# Editing a minibinder against a fungal oxidoreductase

The target was an oxidoreductase from the Eurotiomycetidae, possibly a single domain of the protein.

Target sequence: MADSPVWFITGASSGFGTALAEAALKAGNRVIATARNVEKARRELPQIEALGGEWLQLDVTASDVGEKVQRVVQEYGKIDVAINNAGYSLIGAMEDMRYFC

Starting binder sequence: GYYSITIYIRGPDGEVYEINVTVSEDAFTEELVVLIWLVAAAALDDLTEEEQEEFRERAREAYEEAEEDGSVVIVFEYEDGEVIEIIIIRRR

The target's site combined a strand running into Asn84, a neighbouring strand bearing Trp7, and helices carrying Phe16, Ala23, Met97 and Phe100. The 92-residue binder paired its second strand with the target's backbone at Asp80, Ala82 and Asn84, and laid its first helix alongside.

Nothing was measured in a laboratory: structures and outcomes alike were computed. Each mutant was built on the current lead, initially the starting design, and compared with it.

## I36L and A43Y

Modelled with the target, the I36L/A43Y mutant was seemingly a stronger binder. Both edits lay in the first helix. Leu36, like isoleucine, only grazed the target's Trp7 and Leu20. Tyr43 kept alanine's contact with target Phe16 and reached Gly15, while binder Ala40 also met Phe16. Glycine leaves room for a ring to lie close, which may explain the gain, though neither edit was isolated. Both were carried forward.

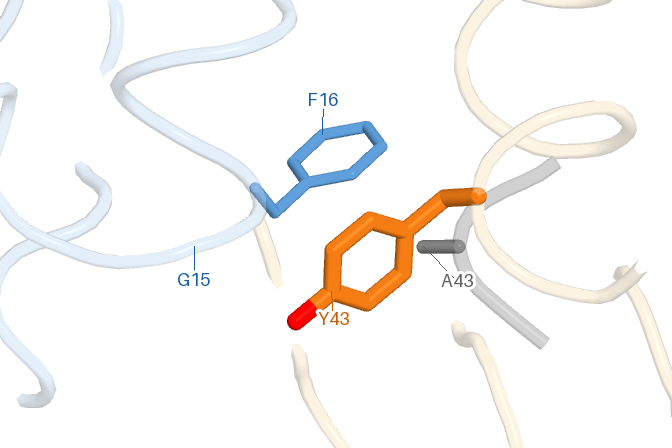
A43Y beside target Gly15 and Phe16, with the old side chain gray, the new one orange and target residues blue. Dashes in these pictures mark polar contacts in a single prediction; the discussion ignores those that don't recur across predictions.

## S24V and Y43E

The prediction was that S24V with Y43E left the binder holding the target far less tightly. On the second strand, Val24 kept the backbone pairing with target Asp80 but lacked serine's additional hydrogen bond to it. Glu43 lost target Gly15 and put a charge against Phe16, where a ring had been. Either change could have been costly.

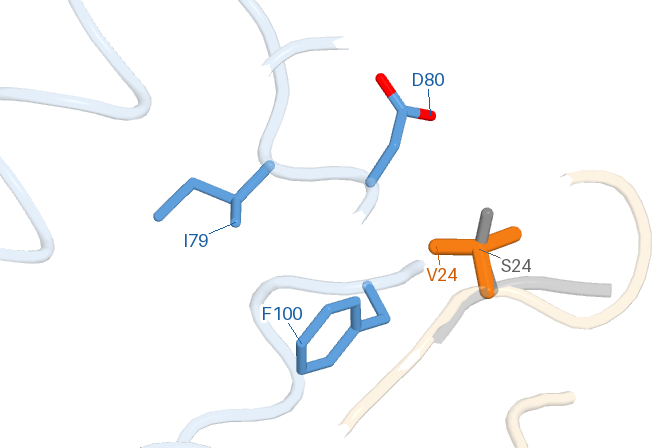
S24V with target Ile79, Asp80 and Phe100.

## T22M and V23M

With T22M and V23M, the binder ended up binding worse in the model. Both sat on the pairing strand. Met22 stayed bonded to the target's Ala82 backbone but traded Phe100 for Met94, and Met23 still touched target Val81. Threonine and valine branch near the backbone and favor strands, an advantage the methionines may have forfeited.

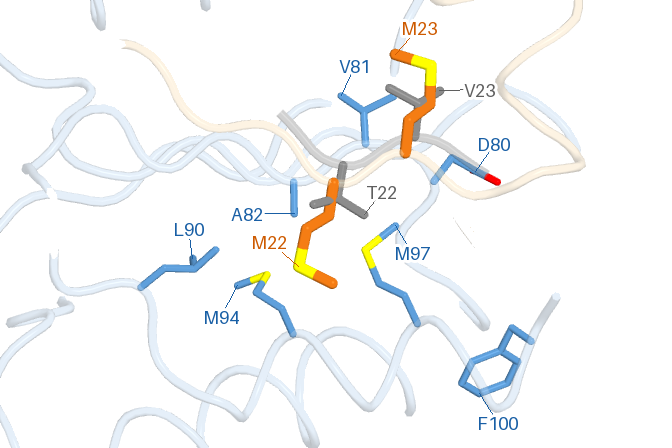
T22M and V23M among target Val81, Ala82, Met94 and Phe100.

## I19P and A27L

The I19P/A27L mutant was expected to bind far less avidly than the current lead. Pro19 kept target Phe16 and added Asn85, while Leu27, in a loop, added target Pro5 to its Asp80 contact. These additions did not explain the drop. Proline lacks an amide hydrogen and restricts the backbone, so it may have strained the pairing strand.

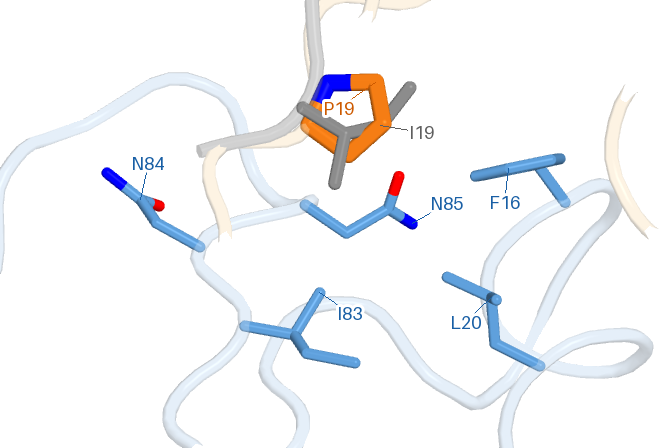
I19P near target Phe16, Asn84 and Asn85.

## I9L and L36Y

The model suggested that I9L with L36Y left affinity much lower. Leu9, on the first strand, preserved the contact with target Phe16. Tyr36 pressed against target Leu20, which leucine had only brushed, and the binder's pose shifted. The bulky ring may have pushed the helix out of place.

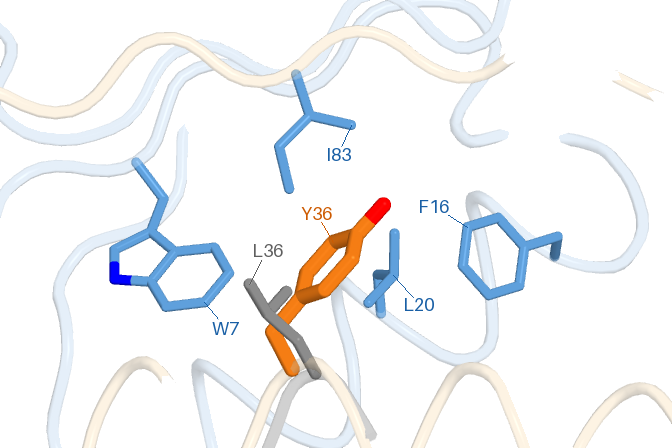
L36Y facing target Trp7, Phe16, Leu20 and Ile83.

## E18N and V21I

In the computed complex, the E18N/V21I mutant seemed no different as a binder. On the second strand, position 18 remained at the fringe of target Asn84, and Ile21 rested against target Ile83 as valine had. Similar contacts fitted the similar outcome, and the current lead stayed.

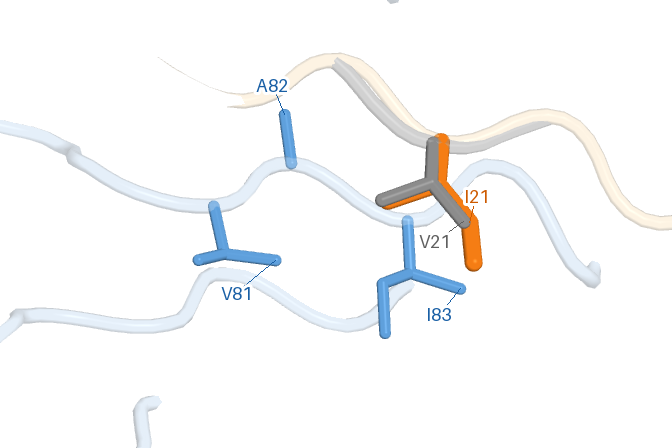
V21I beside target Val81, Ala82 and Ile83.

## T22P and L35M

T22P with L35M probably loosened the binder's modelled grip. Pro22 retained a backbone bond to target Ala82 but left Phe100 for Ile91 and Met94. In the helix, Met35 spread from target Ala23 to Trp7 and Ala24. That wider reach may not have offset a proline in the strand and the loss of Phe100.

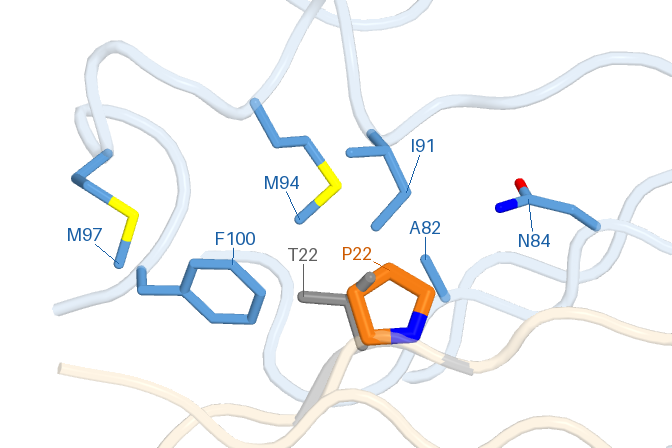
T22P among target Ala82, Ile91, Met94 and Phe100.

## T22M and L32D

As for T22M with L32D, predicted binding ended up far worse. Met22 again abandoned target Phe100. In the helix, Leu32 had covered target Trp7, whereas Asp32 merely skimmed Asn29, and binder Val39 and Ala40 lost target Phe16. The fall exceeded that of the earlier T22M mutant, suggesting that a carboxylate was a poor partner for the tryptophan's nonpolar face.

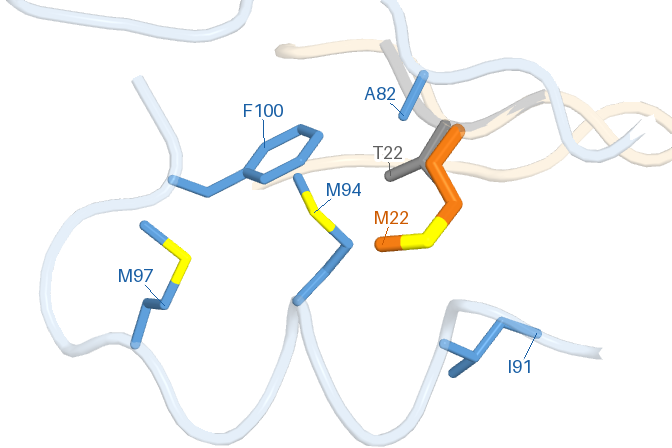
T22M with target Ala82, Ile91, Met94 and Phe100.

## I19T and D26R

The I19T/D26R mutant was predicted to bind more avidly than the current lead. Thr19 kept target Phe16 and added a hydrogen bond to Asn85, suiting a spot with both nonpolar and polar neighbours. In the loop, Asp26 had had no steady partner. Arg26 formed a salt bridge with target Asp80 and a hydrogen bond to the Cys101 backbone, despite the like charge of Lys78 nearby. Binder Ile7 also gained target Phe16. Either edit might have helped, and both were carried forward.

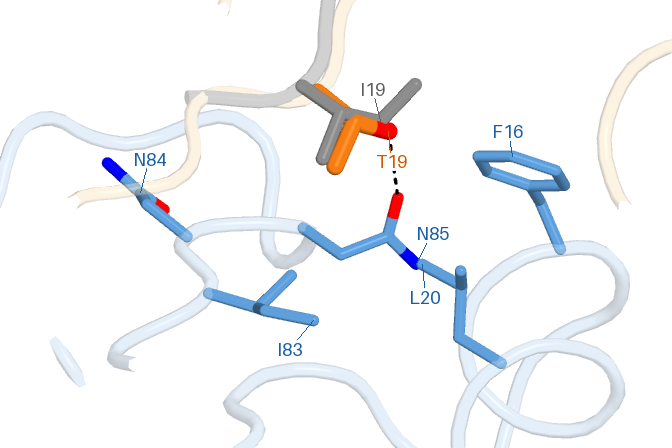
I19T near target Phe16, Asn84 and Asn85.

## S24K and L32Y

According to the model, S24K with L32Y left affinity far lower than before. Lys24 maintained the backbone pairing with target Asp80 but made no salt bridge. Tyr32 touched target Trp7 and Val81, while binder Tyr2 lost target Met97. The larger side chains may have disturbed the fit.

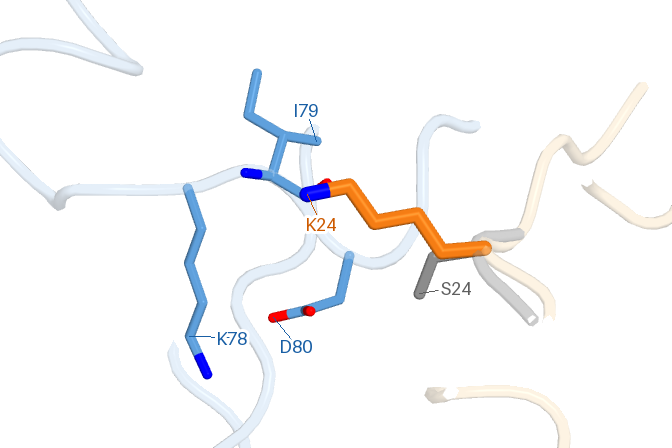
S24K near target Lys78, Ile79 and Asp80, with the old binder laid onto the new pose.

## T22I and L35I

Modelled in complex, the T22I/L35I mutant appeared to bind about as well as the current lead, which was retained. Ile22, branched like threonine, kept both the bond to target Ala82 and the contact with Phe100, so the hydroxyl seemed dispensable. Ile35 exchanged target Ala23 for Trp7, remaining in nonpolar company.

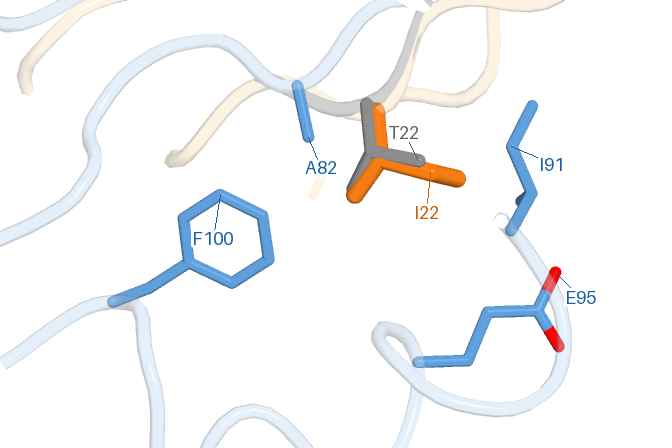
T22I with target Ala82, Ile91 and Phe100.

## Y2L and V23K

Y2L with V23K was predicted to leave the binder much less tightly attached. Tyr2, on the first strand, had leaned on target Met97, and Val23 on target Val81. The mutant could not be placed reliably, so its contacts were unknown. Losing a ring or putting a charge against valine were both plausible causes.

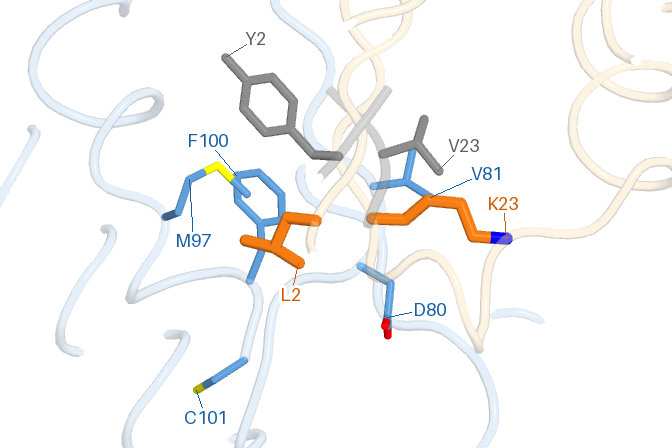
V23K and Y2L near target Val81, Met97 and Phe100, with the mutant laid onto the earlier design's pose.

## T19H and L35T

With T19H and L35T, computed binding came out worse. His19 preserved the contact with target Phe16 and the hydrogen bond to Asn85. Thr35 hardly reached target Ala23, which leucine had covered. The shorter, more polar helix residue was therefore the likelier cause.

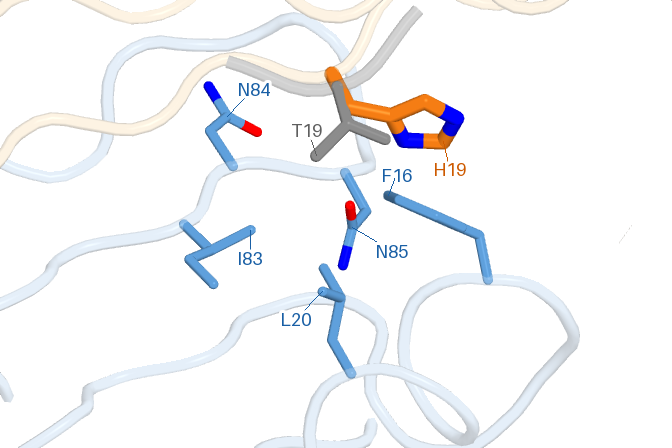
T19H beside target Phe16, Asn84 and Asn85.

## I7F and V21A

The I7F/V21A mutant was expected to bind less avidly than the current lead. On the first strand, Phe7 lost isoleucine's contact with target Phe16. Ala21 was too short to do more than graze target Ala82 and Ile83, and binder Tyr2 lost target Met97. Thinner nonpolar packing offered a possible explanation.

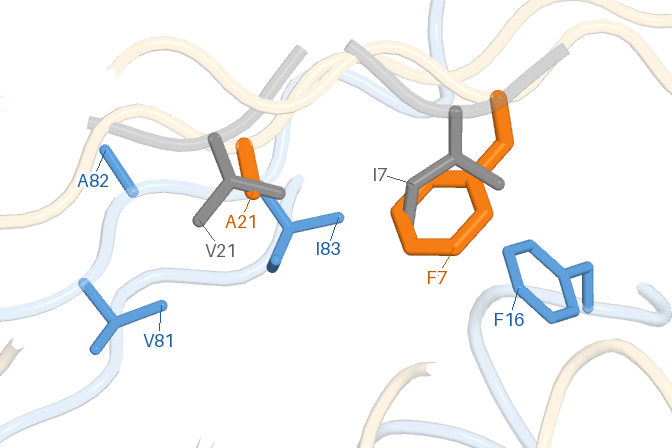
V21A and I7F with target Phe16, Val81, Ala82 and Ile83.

## V21A and Y43F

The model suggested that V21A with Y43F left affinity about where it was, and the current lead stood. Ala21 again largely withdrew from target Ile83, while Phe43 covered target Gly15 and Phe16 without a hydroxyl. Unless the edits offset each other, this pointed to I7F as the previous mutant's main liability.

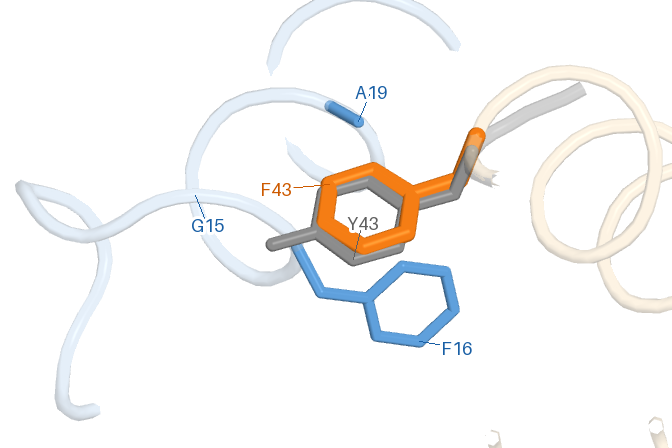
Y43F against target Gly15, Phe16 and Ala19.

## N20R and V23L

In its modelled complex, the N20R/V23L mutant looked a weaker binder. Arg20 kept the backbone pairing with target Asn84. Further along the strand, Leu23 left target Val81 and only brushed Asp80 and Phe100, while binder Arg26 lost its salt bridge. Leucine's shape may have fitted less well than valine's.

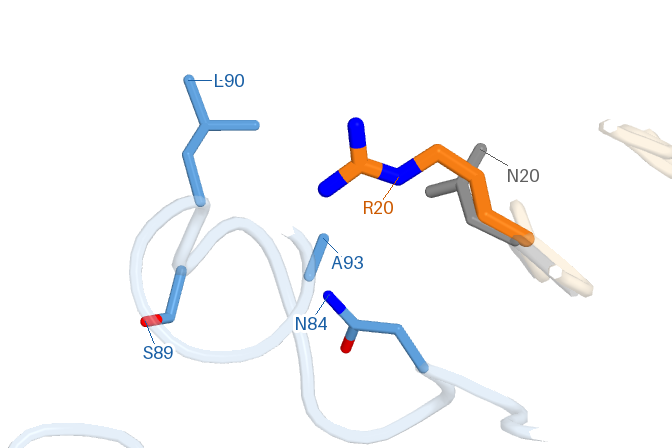
N20R near target Asn84, Ser89, Leu90 and Ala93.

## R26E and Y43H

R26E with Y43H probably left the binder holding on about as tightly in the model, and neither edit was kept. His43 supplied another flat ring against target Gly15 and Phe16. Glu26 gave up all of arginine's steady contacts. The salt bridge thus seemed optional, hinting that I19T had contributed more to the earlier gain.

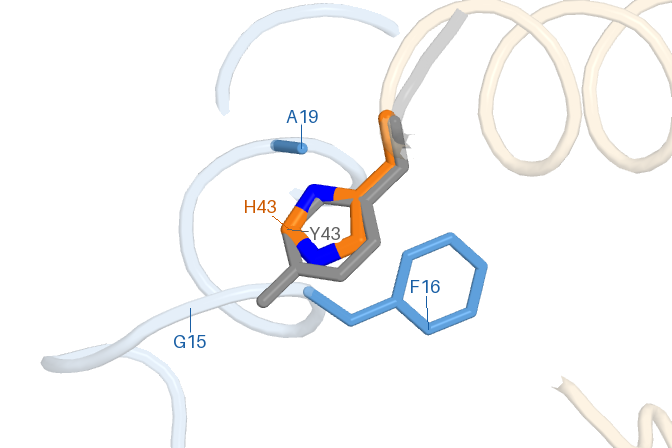
Y43H beside target Gly15, Phe16 and Ala19.

## Y2K and A40I

As for Y2K with A40I, the binder's predicted binding was far worse. Lys2 found no steady partner where tyrosine had met target Met97. In the helix, Ile40 still touched target Phe16. Losing the aromatic contact with methionine was a plausible cause, although crowding by isoleucine could not be excluded.

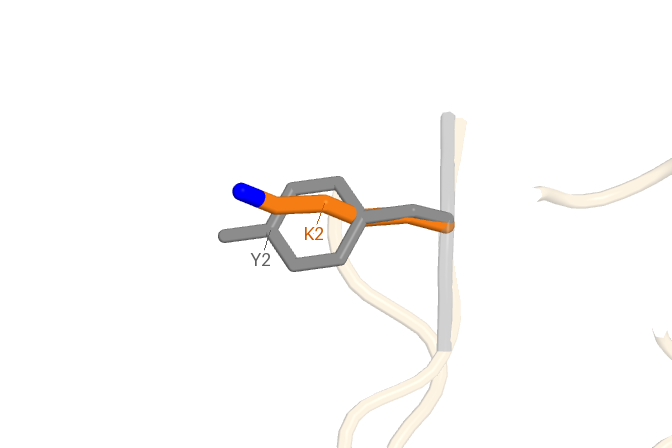
Y2K, with the old binder laid onto the new pose and no target residue close enough to be drawn.

## What this target wants from a binder

The best design carried I19T, D26R, I36L and A43Y. It was predicted to bind far better than the start, with a confidently modelled interface.

Final binder sequence: GYYSITIYIRGPDGEVYETNVTVSERAFTEELVVLLWLVAAAYLDDLTEEEQEEFRERAREAYEEAEEDGSVVIVFEYEDGEVIEIIIIRRR

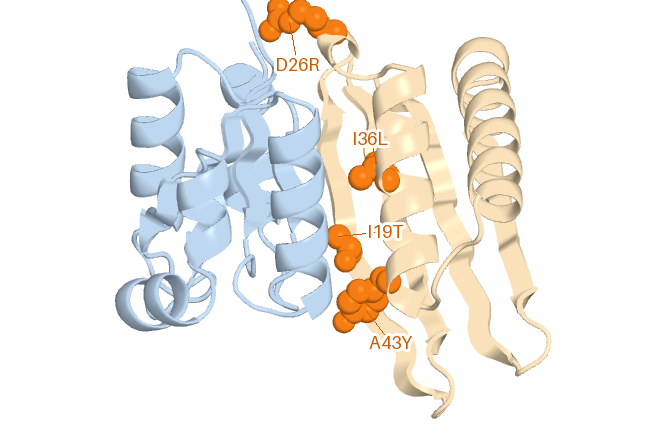
The whole final complex, with the target pale blue, the binder pale orange and side chains that differ from the start as orange spheres.

Because edits came in pairs, each preference remained an inference. The predictions favored backbone pairing from binder positions 20, 22 and 24 to target Asn84, Ala82 and Asp80. Along that strand they favored threonine or isoleucine at 22 against target Phe100, valine at 23 against Val81, serine at 24, and threonine at 19 between Phe16 and Asn85. Positions 21 and 26 seemed more forgiving.

Elsewhere they favored a ring at 43 over target Gly15 and Phe16, with binder Ile7, Ile9, Val39 and Ala40 surrounding that phenylalanine. Tyr2 suited target Met97, Leu32 suited target Trp7, and leucine or isoleucine served at 35.

The predictions argued against proline in the pairing strand, tyrosine at 32 or 36, phenylalanine at 7, and charges in place of the packing side chains at 2, 23, 32 and 43.